The starting design is an antibody Fv that sits across loops, helices and strands of a KTSC domain-containing protein, using both its heavy chain (HC) and light chain (LC).

Target: MLRQLVNSRSLQSVGYDPRPGILEIEFTNGSVYQYLDVPETVYQELMAAPSHGTYFREQIRDRYPHRKAG

Starting design: VH: EVKLDETGGGLVQPGRPMKLSCVASGFDFEEYLMNWVRQSPEKGLEWVAQIDPDYLGGETYYSDSVKGRFTISRDDSKSSVYLQMNNLRAEDMGIYYCTSRMYIDYYWGQGTLVTVSA VL: DVVMTQTPLSLPVSLGDQASISCRSSQSLLHSNGVQYLHWYLQKPGQSPKLLIYKASNRASGVPDRFSGSGSGTDFTLKISRVEAEDLGVYFCSQDLHDTDTFGGGTKLEIK

A model of the two together, with the target as the first chain:
Amino acid sequence: MLRQLVNSRSLQSVGYDPRPGILEIEFTNGSVYQYLDVPETVYQELMAAPSHGTYFREQIRDRYPHRKAG
Amino acid sequence: EVKLDETGGGLVQPGRPMKLSCVASGFDFEEYLMNWVRQSPEKGLEWVAQIDPDYLGGETYYSDSVKGRFTISRDDSKSSVYLQMNNLRAEDMGIYYCTSRMYIDYYWGQGTLVTVSA
Amino acid sequence: DVVMTQTPLSLPVSLGDQASISCRSSQSLLHSNGVQYLHWYLQKPGQSPKLLIYKASNRASGVPDRFSGSGSGTDFTLKISRVEAEDLGVYFCSQDLHDTDTFGGGTKLEIK
Repeated sequence: MLRQLVNSRSLQSVGYDPRPGILEIEFTNGSVYQYLDVPETVYQELMAAPSHGTYFREQIRDRYPHRKAG
Repeated sequence: EVKLDETGGGLVQPGRPMKLSCVASGFDFEEYLMNWVRQSPEKGLEWVAQIDPDYLGGETYYSDSVKGRFTISRDDSKSSVYLQMNNLRAEDMGIYYCTSRMYIDYYWGQGTLVTVSA
Repeated sequence: DVVMTQTPLSLPVSLGDQASISCRSSQSLLHSNGVQYLHWYLQKPGQSPKLLIYKASNRASGVPDRFSGSGSGTDFTLKISRVEAEDLGVYFCSQDLHDTDTFGGGTKLEIK
């Protein structure tokens, strides 16, 4: 999945596939996670947020099923 | 099955420290945040502290009532979360639960009683 | 912090009655994903709280269908259609959308 670099202390890059609604996040420690069943509106809000890390922790973390991708 | 086992409670004098432990099993502990929640007759259920997974930076968060006195920590190799409680006060008395949320599942341990008595 | 207000504080009932418990939050619990992050717990005497209803209206595993949750935004209701002795205890609502988790003050369901 293609990912965009973001300016965040905890998130390195973010990718989104609207089919099947998978949000992929590379963290600054090198780990990669996929979040499942994420609406495109949530992805858009993440990318538009003043703090990507804060938005992720408040609005995405533990709200969607996830799997480790790397 | 998910299990959360709190230990370390007991009787303590005001101003003294106490350390609580919680051992988890039945899930990939390192992937999930962990909390401590306490319950007293006077205040009911009250969130105390939270620790993020290490892959999210391991950030810690505290309620205002315990900030500066309590420290939450985790050891993923032991599937354990801890609460170091310093300078205990009478208002800290209650049953302490460790908890975790895993998407649609909300797990609570059995609780460990902390009694603060002069 | 989001304030969770439960009413009533004590609810005396006879077995077989319908019971209704209200929970009001100081902020909307509706996420942009369409989910309402309001949960109900039952704590029986001597036990830890156990999840009863999650995300406003979904019964947790093993919870009888006489329990139902409803509501939206800031106003939520838990209903028990026919109270049984095993339903007695303290019911708590909670939210985990805003800030750290906050809890209602509890509603004690007891025999009158």

Every structure and outcome here comes from computational prediction and assessment of the binding interface, with nothing measured. Numbering runs sequentially along each chain.

The Fv gathers around the target's Arg61 to His66 stretch. HC Asp52 forms a salt bridge with target Arg61, HC Tyr103 lies against target Arg63, Tyr64 and Pro65, and LC Tyr37, Asp96 and Leu97 converge on target Arg63. HC Tyr55 and Leu56 cover an aromatic patch around target Phe27.

Round 1 pairs HC Tyr55Arg with LC Leu97Ile and comes out behind the start in the prediction. The CDR-H2 tyrosine rests on target Phe27 and Tyr33, while the CDR-L3 leucine hydrogen-bonds through its backbone to target Arg63. The variant has no reliable pose to explain the setback, and the start remains the working design.

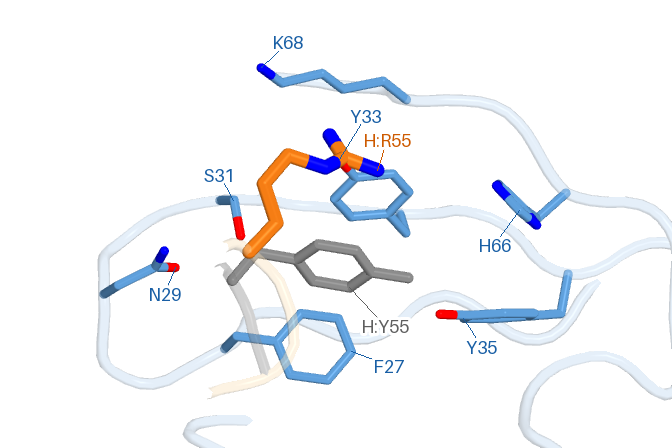
HC Tyr55Arg is overlaid on the earlier pose, with the old side chain gray, the new one orange, and target residues including Phe27 and Tyr33 blue. These views use one predicted model apiece and draw its polar contacts as dashes; the text follows the consensus of the predictions, so the two can differ.

In round 2, HC Glu31Ser comes out about level. The CDR-H1 glutamate hydrogen-bonds to target His66; serine does so through its backbone and also touches target Tyr33. The pose shifts, with gains including a salt bridge from HC Glu30 to target Lys68, and losses including the hydrogen bond from LC Ser32 to target Glu45. These trades seem to cancel, and the edit is not kept.

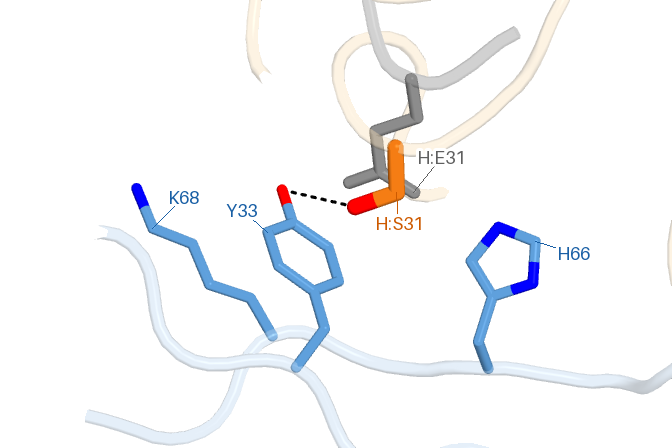
HC Glu31Ser is shown with target Tyr33, His66 and Lys68.

Round 3 combines HC Tyr55Arg and HC Met102Gln, and the prediction puts it ahead. Arginine lies against target Phe27 and Tyr33 as tyrosine does, a reasonable fit for a flat, charged group beside aromatic rings. In CDR-H3, methionine has no lasting contact, whereas glutamine's amide hydrogen-bonds to target His66 and the backbone of target Tyr64. HC Tyr103 also gains a backbone-to-backbone bond with target Asp62.

In exchange, HC Glu31 loses its bond to target His66, LC His31 loses its bond to the backbone of target Gln59, and HC Arg101 nears the like charge of target Arg61. The new hydrogen bonds may outweigh these costs, though neither edit is tested alone. Both enter the working design.

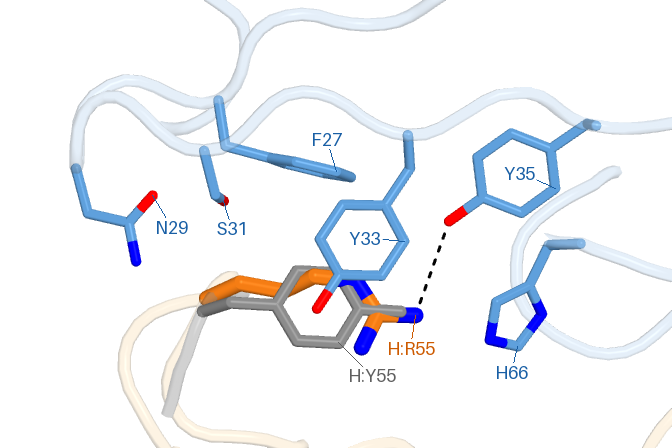
HC Tyr55Arg appears among target residues including Phe27, Tyr33 and Tyr35.

Round 4, HC Gln102Phe with LC Tyr37Leu, falls far behind. Phenylalanine cannot make glutamine's side-chain bonds to target Tyr64 and His66, and leucine removes the ring lying against target Arg63. Either loss could matter, but no dependable pose emerges.

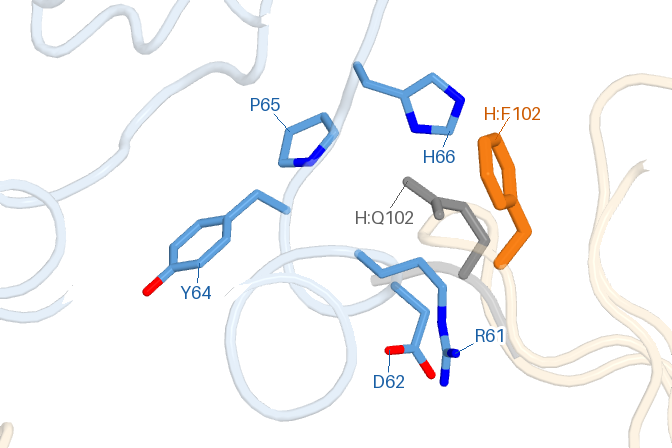
HC Gln102Phe is overlaid on the earlier pose near target Asp62, Tyr64 and His66.

With HC Glu59Asp and HC Tyr103Phe, round 5 comes out far behind in the prediction. The glutamate only grazes target Arg57, while the tyrosine runs along target Asp62 to Pro65. Shortening an acid and removing a hydroxyl look conservative, yet the variant cannot be placed confidently, and the old contacts do not say why.

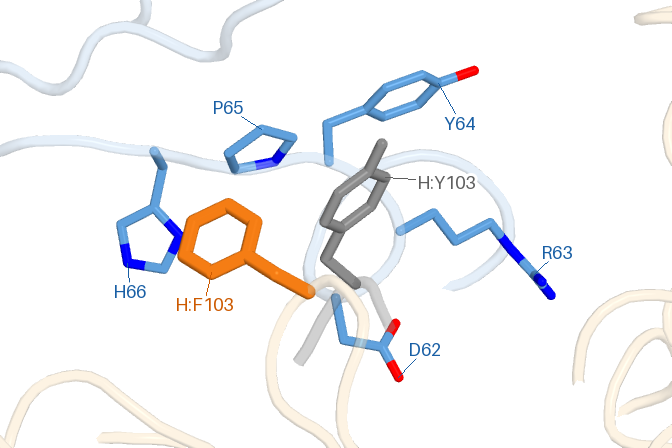
HC Tyr103Phe is superimposed on the earlier pose beside target Asp62 through His66.

Round 6 joins HC Tyr103Phe to LC His31Met and trails the working design by a wide margin. Methionine is a poor substitute for the histidine that hydrogen-bonds to target Gln59, and the new pose is uncertain. Two setbacks sharing HC Tyr103Phe suggest that the hydroxyl matters, although each includes a second edit.

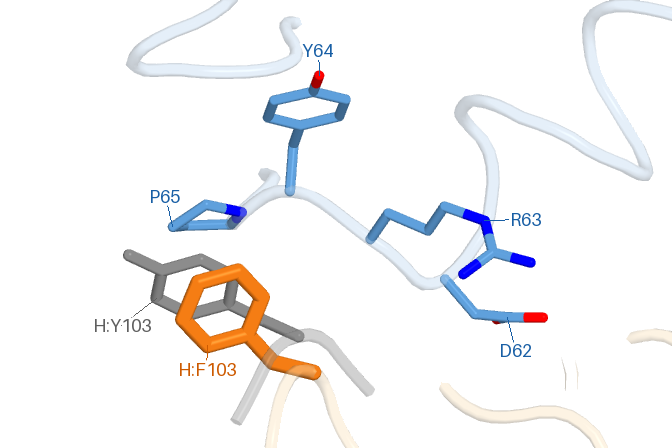
HC Tyr103Phe is shown against target Asp62, Arg63, Tyr64 and Pro65.

HC Leu56Trp and HC Arg101Thr put round 7 far behind. The leucine nestles among target Phe27, Phe56 and Arg61, and the arginine forms a salt bridge with target Asp62. Tryptophan may be too bulky, and threonine has no charge to offer, but there is no trustworthy pose to check either idea.

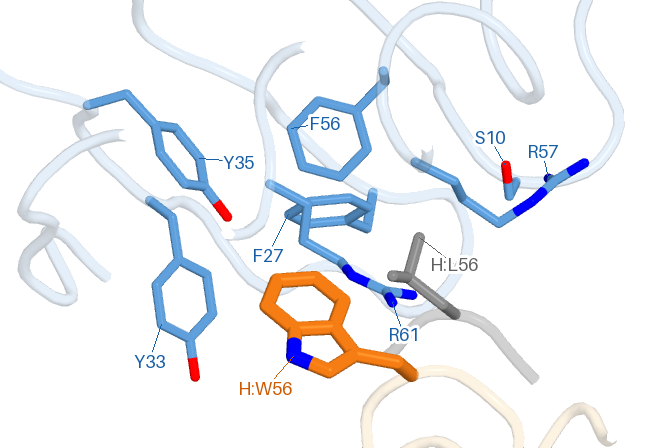
HC Leu56Trp appears with target residues including Phe27, Phe56, Arg57 and Arg61.

For round 8, HC Leu33Tyr plus HC Tyr103Val, the prediction lands far behind. The leucine contacts target Arg61 and Asp62, where a larger ring might crowd, and valine probably cannot span target Arg63 to Pro65 as tyrosine does. The variant's own contacts are unresolved.

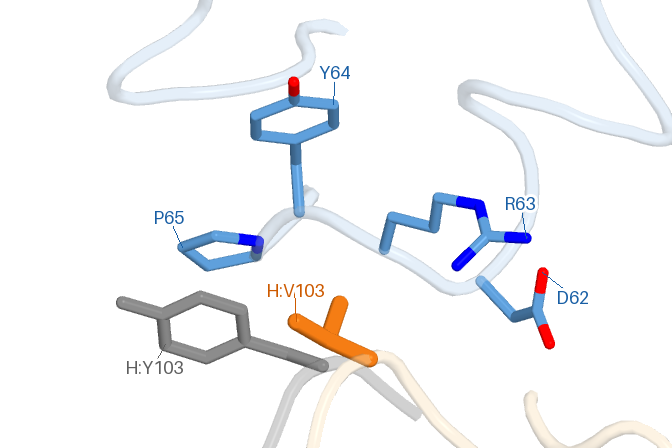
HC Tyr103Val is laid over the earlier pose beside target Asp62 through Pro65.

Round 9 makes HC Asp52Glu and LC Asp96Gln, and comes out a long way behind. In the working design, HC Asp52 forms salt bridges with target Arg57 and Arg61, and LC Asp96 with target Arg63. Lengthening one acid and neutralizing the other plausibly disturbs this pairing, though no convincing pose results.

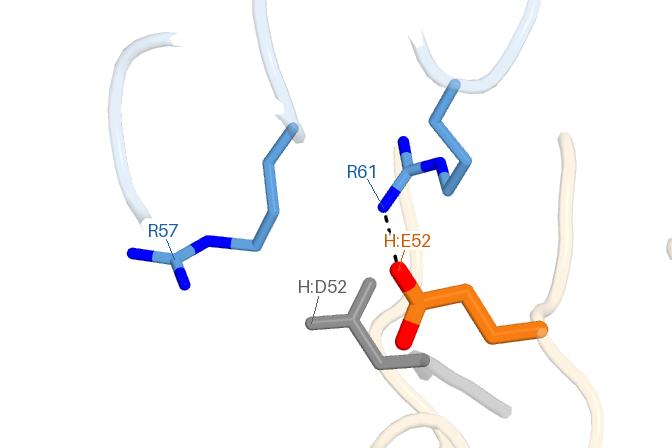
HC Asp52Glu is drawn with target Arg57 and Arg61.

In round 10, HC Tyr32Phe and HC Tyr103Met finish far behind. The first removes a hydroxyl from a ring touching target His66, and the second replaces the ring along target Arg63 to Pro65 with a flexible chain. Without a settled pose, blame is hard to assign, but the result again fits a preference for tyrosine at HC 103.

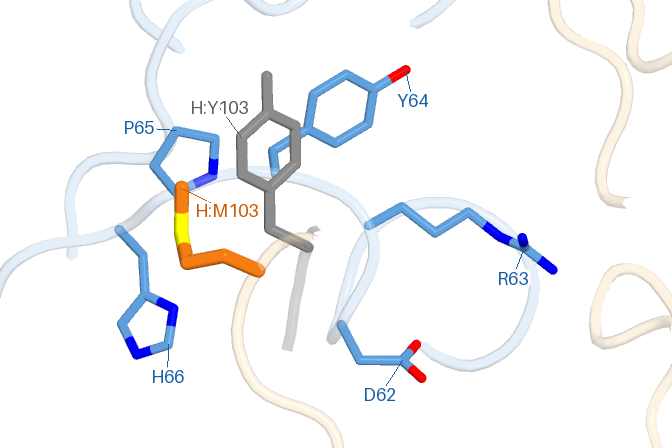
HC Tyr103Met is overlaid on the earlier pose with target Asp62 through His66.

Round 11 brings HC Asp52Asn and LC Ser32Gly, which the prediction places far behind. Asparagine keeps aspartate's size but lacks the charge that pairs with target Arg57 and Arg61, while glycine lacks serine's hydroxyl for bonding to target Glu45. Either could contribute, and the binding geometry is left uncertain.

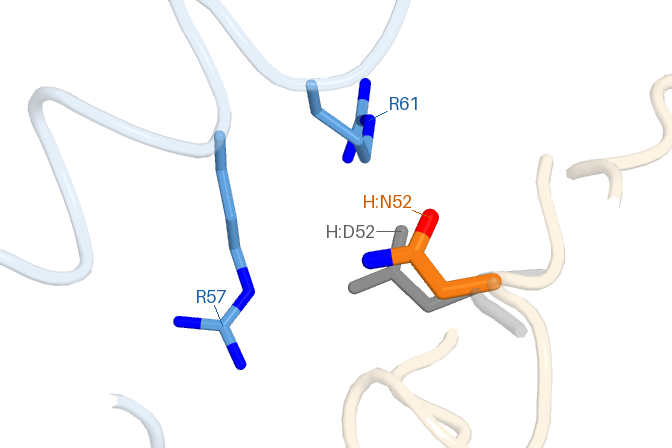
HC Asp52Asn is superimposed on the earlier pose near target Arg57 and Arg61.

Round 12 makes HC Gly57Asn and comes out far ahead. This CDR-H2 glycine has no consistent contact, and asparagine only brushes target Arg9, Thr28 and Asn29. Such light contacts do not explain so large a gain; an effect on the loop's shape is one possibility. The edit joins the working design.

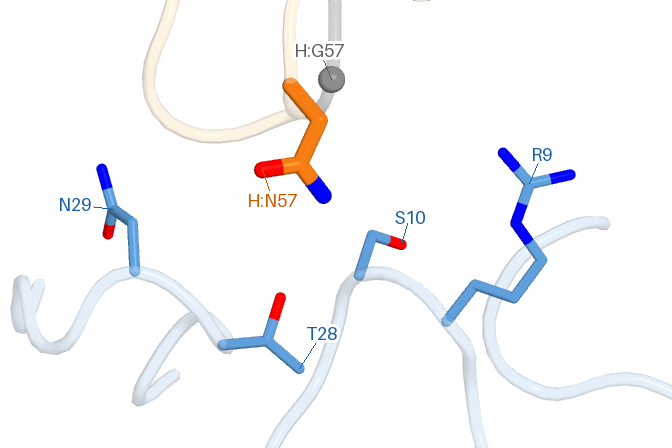
HC Gly57Asn is shown with target Arg9, Ser10, Thr28 and Asn29.

LC His98Lys leaves round 13 roughly even with the working design. Neither residue keeps contact with the target from this CDR-L3 position, which may be why the added charge matters little. Histidine stays.

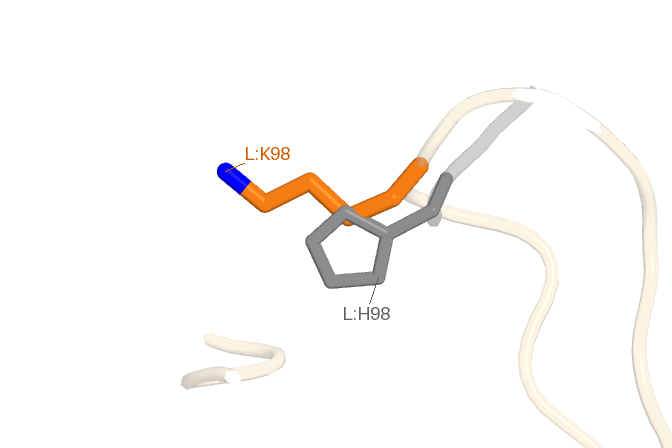
LC His98Lys is shown with no target residue near enough to draw.

Round 14 combines HC Arg101Lys with LC Ser32Arg and comes out far behind in the prediction. Lysine keeps the salt bridge to target Asp62, and the new LC arginine turns a hydrogen bond with target Glu45 into a salt bridge. However, HC Gln102 loses its hydrogen bonds to target Tyr64 and His66, along with its packing against that histidine. The loss may outweigh the new charge pair, and either edit could cause it.

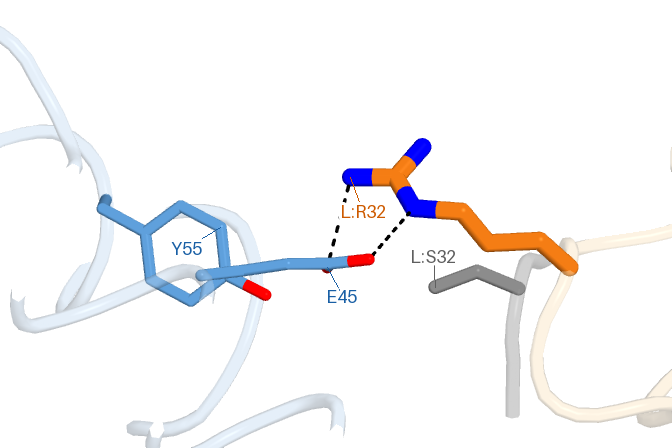
LC Ser32Arg appears beside target Glu45 and Tyr55.

In round 15, LC Leu97Ile and LC Asp99Gly come out about level. Leucine's backbone bond to target Arg63 gives way to glancing contacts with target Gln59 and Arg63, while glycine removes an acid sitting close to target Glu58. Relief of that repulsion may offset the lost bond. Neither edit is kept.

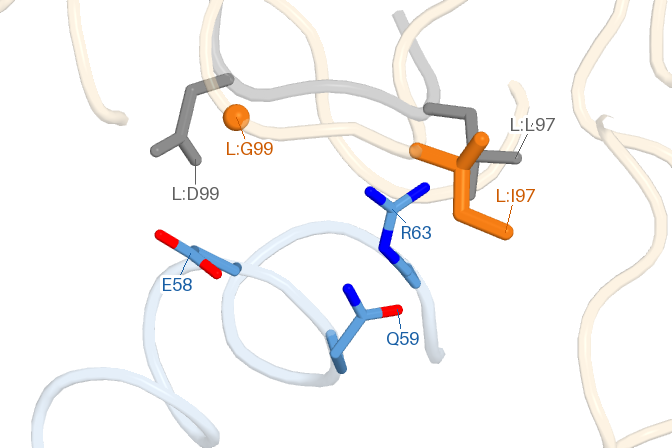
LC Leu97Ile and LC Asp99Gly are drawn with target Glu58, Gln59 and Arg63.

The best design overall is the one from round 12, carrying HC Tyr55Arg, Gly57Asn and Met102Gln. It comes out far ahead of the start, with moderate confidence in its predicted interface.

Final design: VH: EVKLDETGGGLVQPGRPMKLSCVASGFDFEEYLMNWVRQSPEKGLEWVAQIDPDRLNGETYYSDSVKGRFTISRDDSKSSVYLQMNNLRAEDMGIYYCTSRQYIDYYWGQGTLVTVSA VL: DVVMTQTPLSLPVSLGDQASISCRSSQSLLHSNGVQYLHWYLQKPGQSPKLLIYKASNRASGVPDRFSGSGSGTDFTLKISRVEAEDLGVYFCSQDLHDTDTFGGGTKLEIK

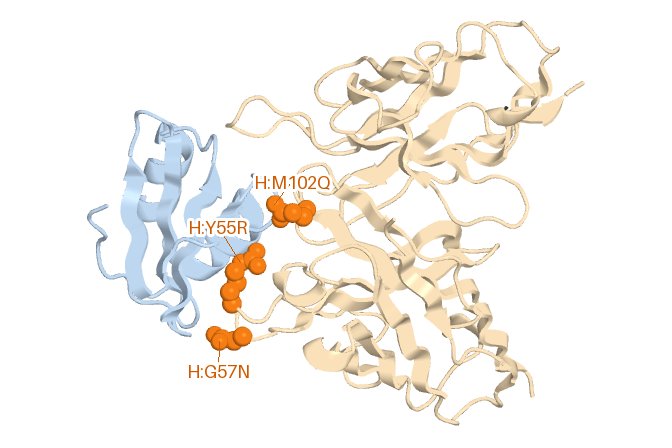
The final complex shows the target in pale blue and the binder in pale orange, with side chains that differ from the start as orange spheres.

Against this target, the predictions favor a binder that follows the target's Arg61 to His66 stretch with matching charges and hydrogen bonds. That means a short acid at HC 52 for target Arg61, arginine at HC 101 for target Asp62, glutamine at HC 102 for target Tyr64 and His66, and tyrosine at HC 103 along the loop. LC Tyr37 and Asp96 attend to target Arg63, while polar LC His31 and Ser32 reach target Gln59 and Glu45. Around target Phe27, the favored arrangement has leucine at HC 56 and accommodates arginine at HC 55. Asparagine at HC 57 is the only gain traced to a single edit.

HC 31 and LC 97 to 99 appear more forgiving, although LC Leu97Ile falls behind in one of its two pairings. The predictions disfavor replacing HC Tyr103, lengthening or neutralizing HC Asp52, putting large rings at HC 33, 56 or 102, and adding a salt bridge at the expense of HC Gln102's hydrogen bonds, with the caution that each of these warnings rests on paired edits.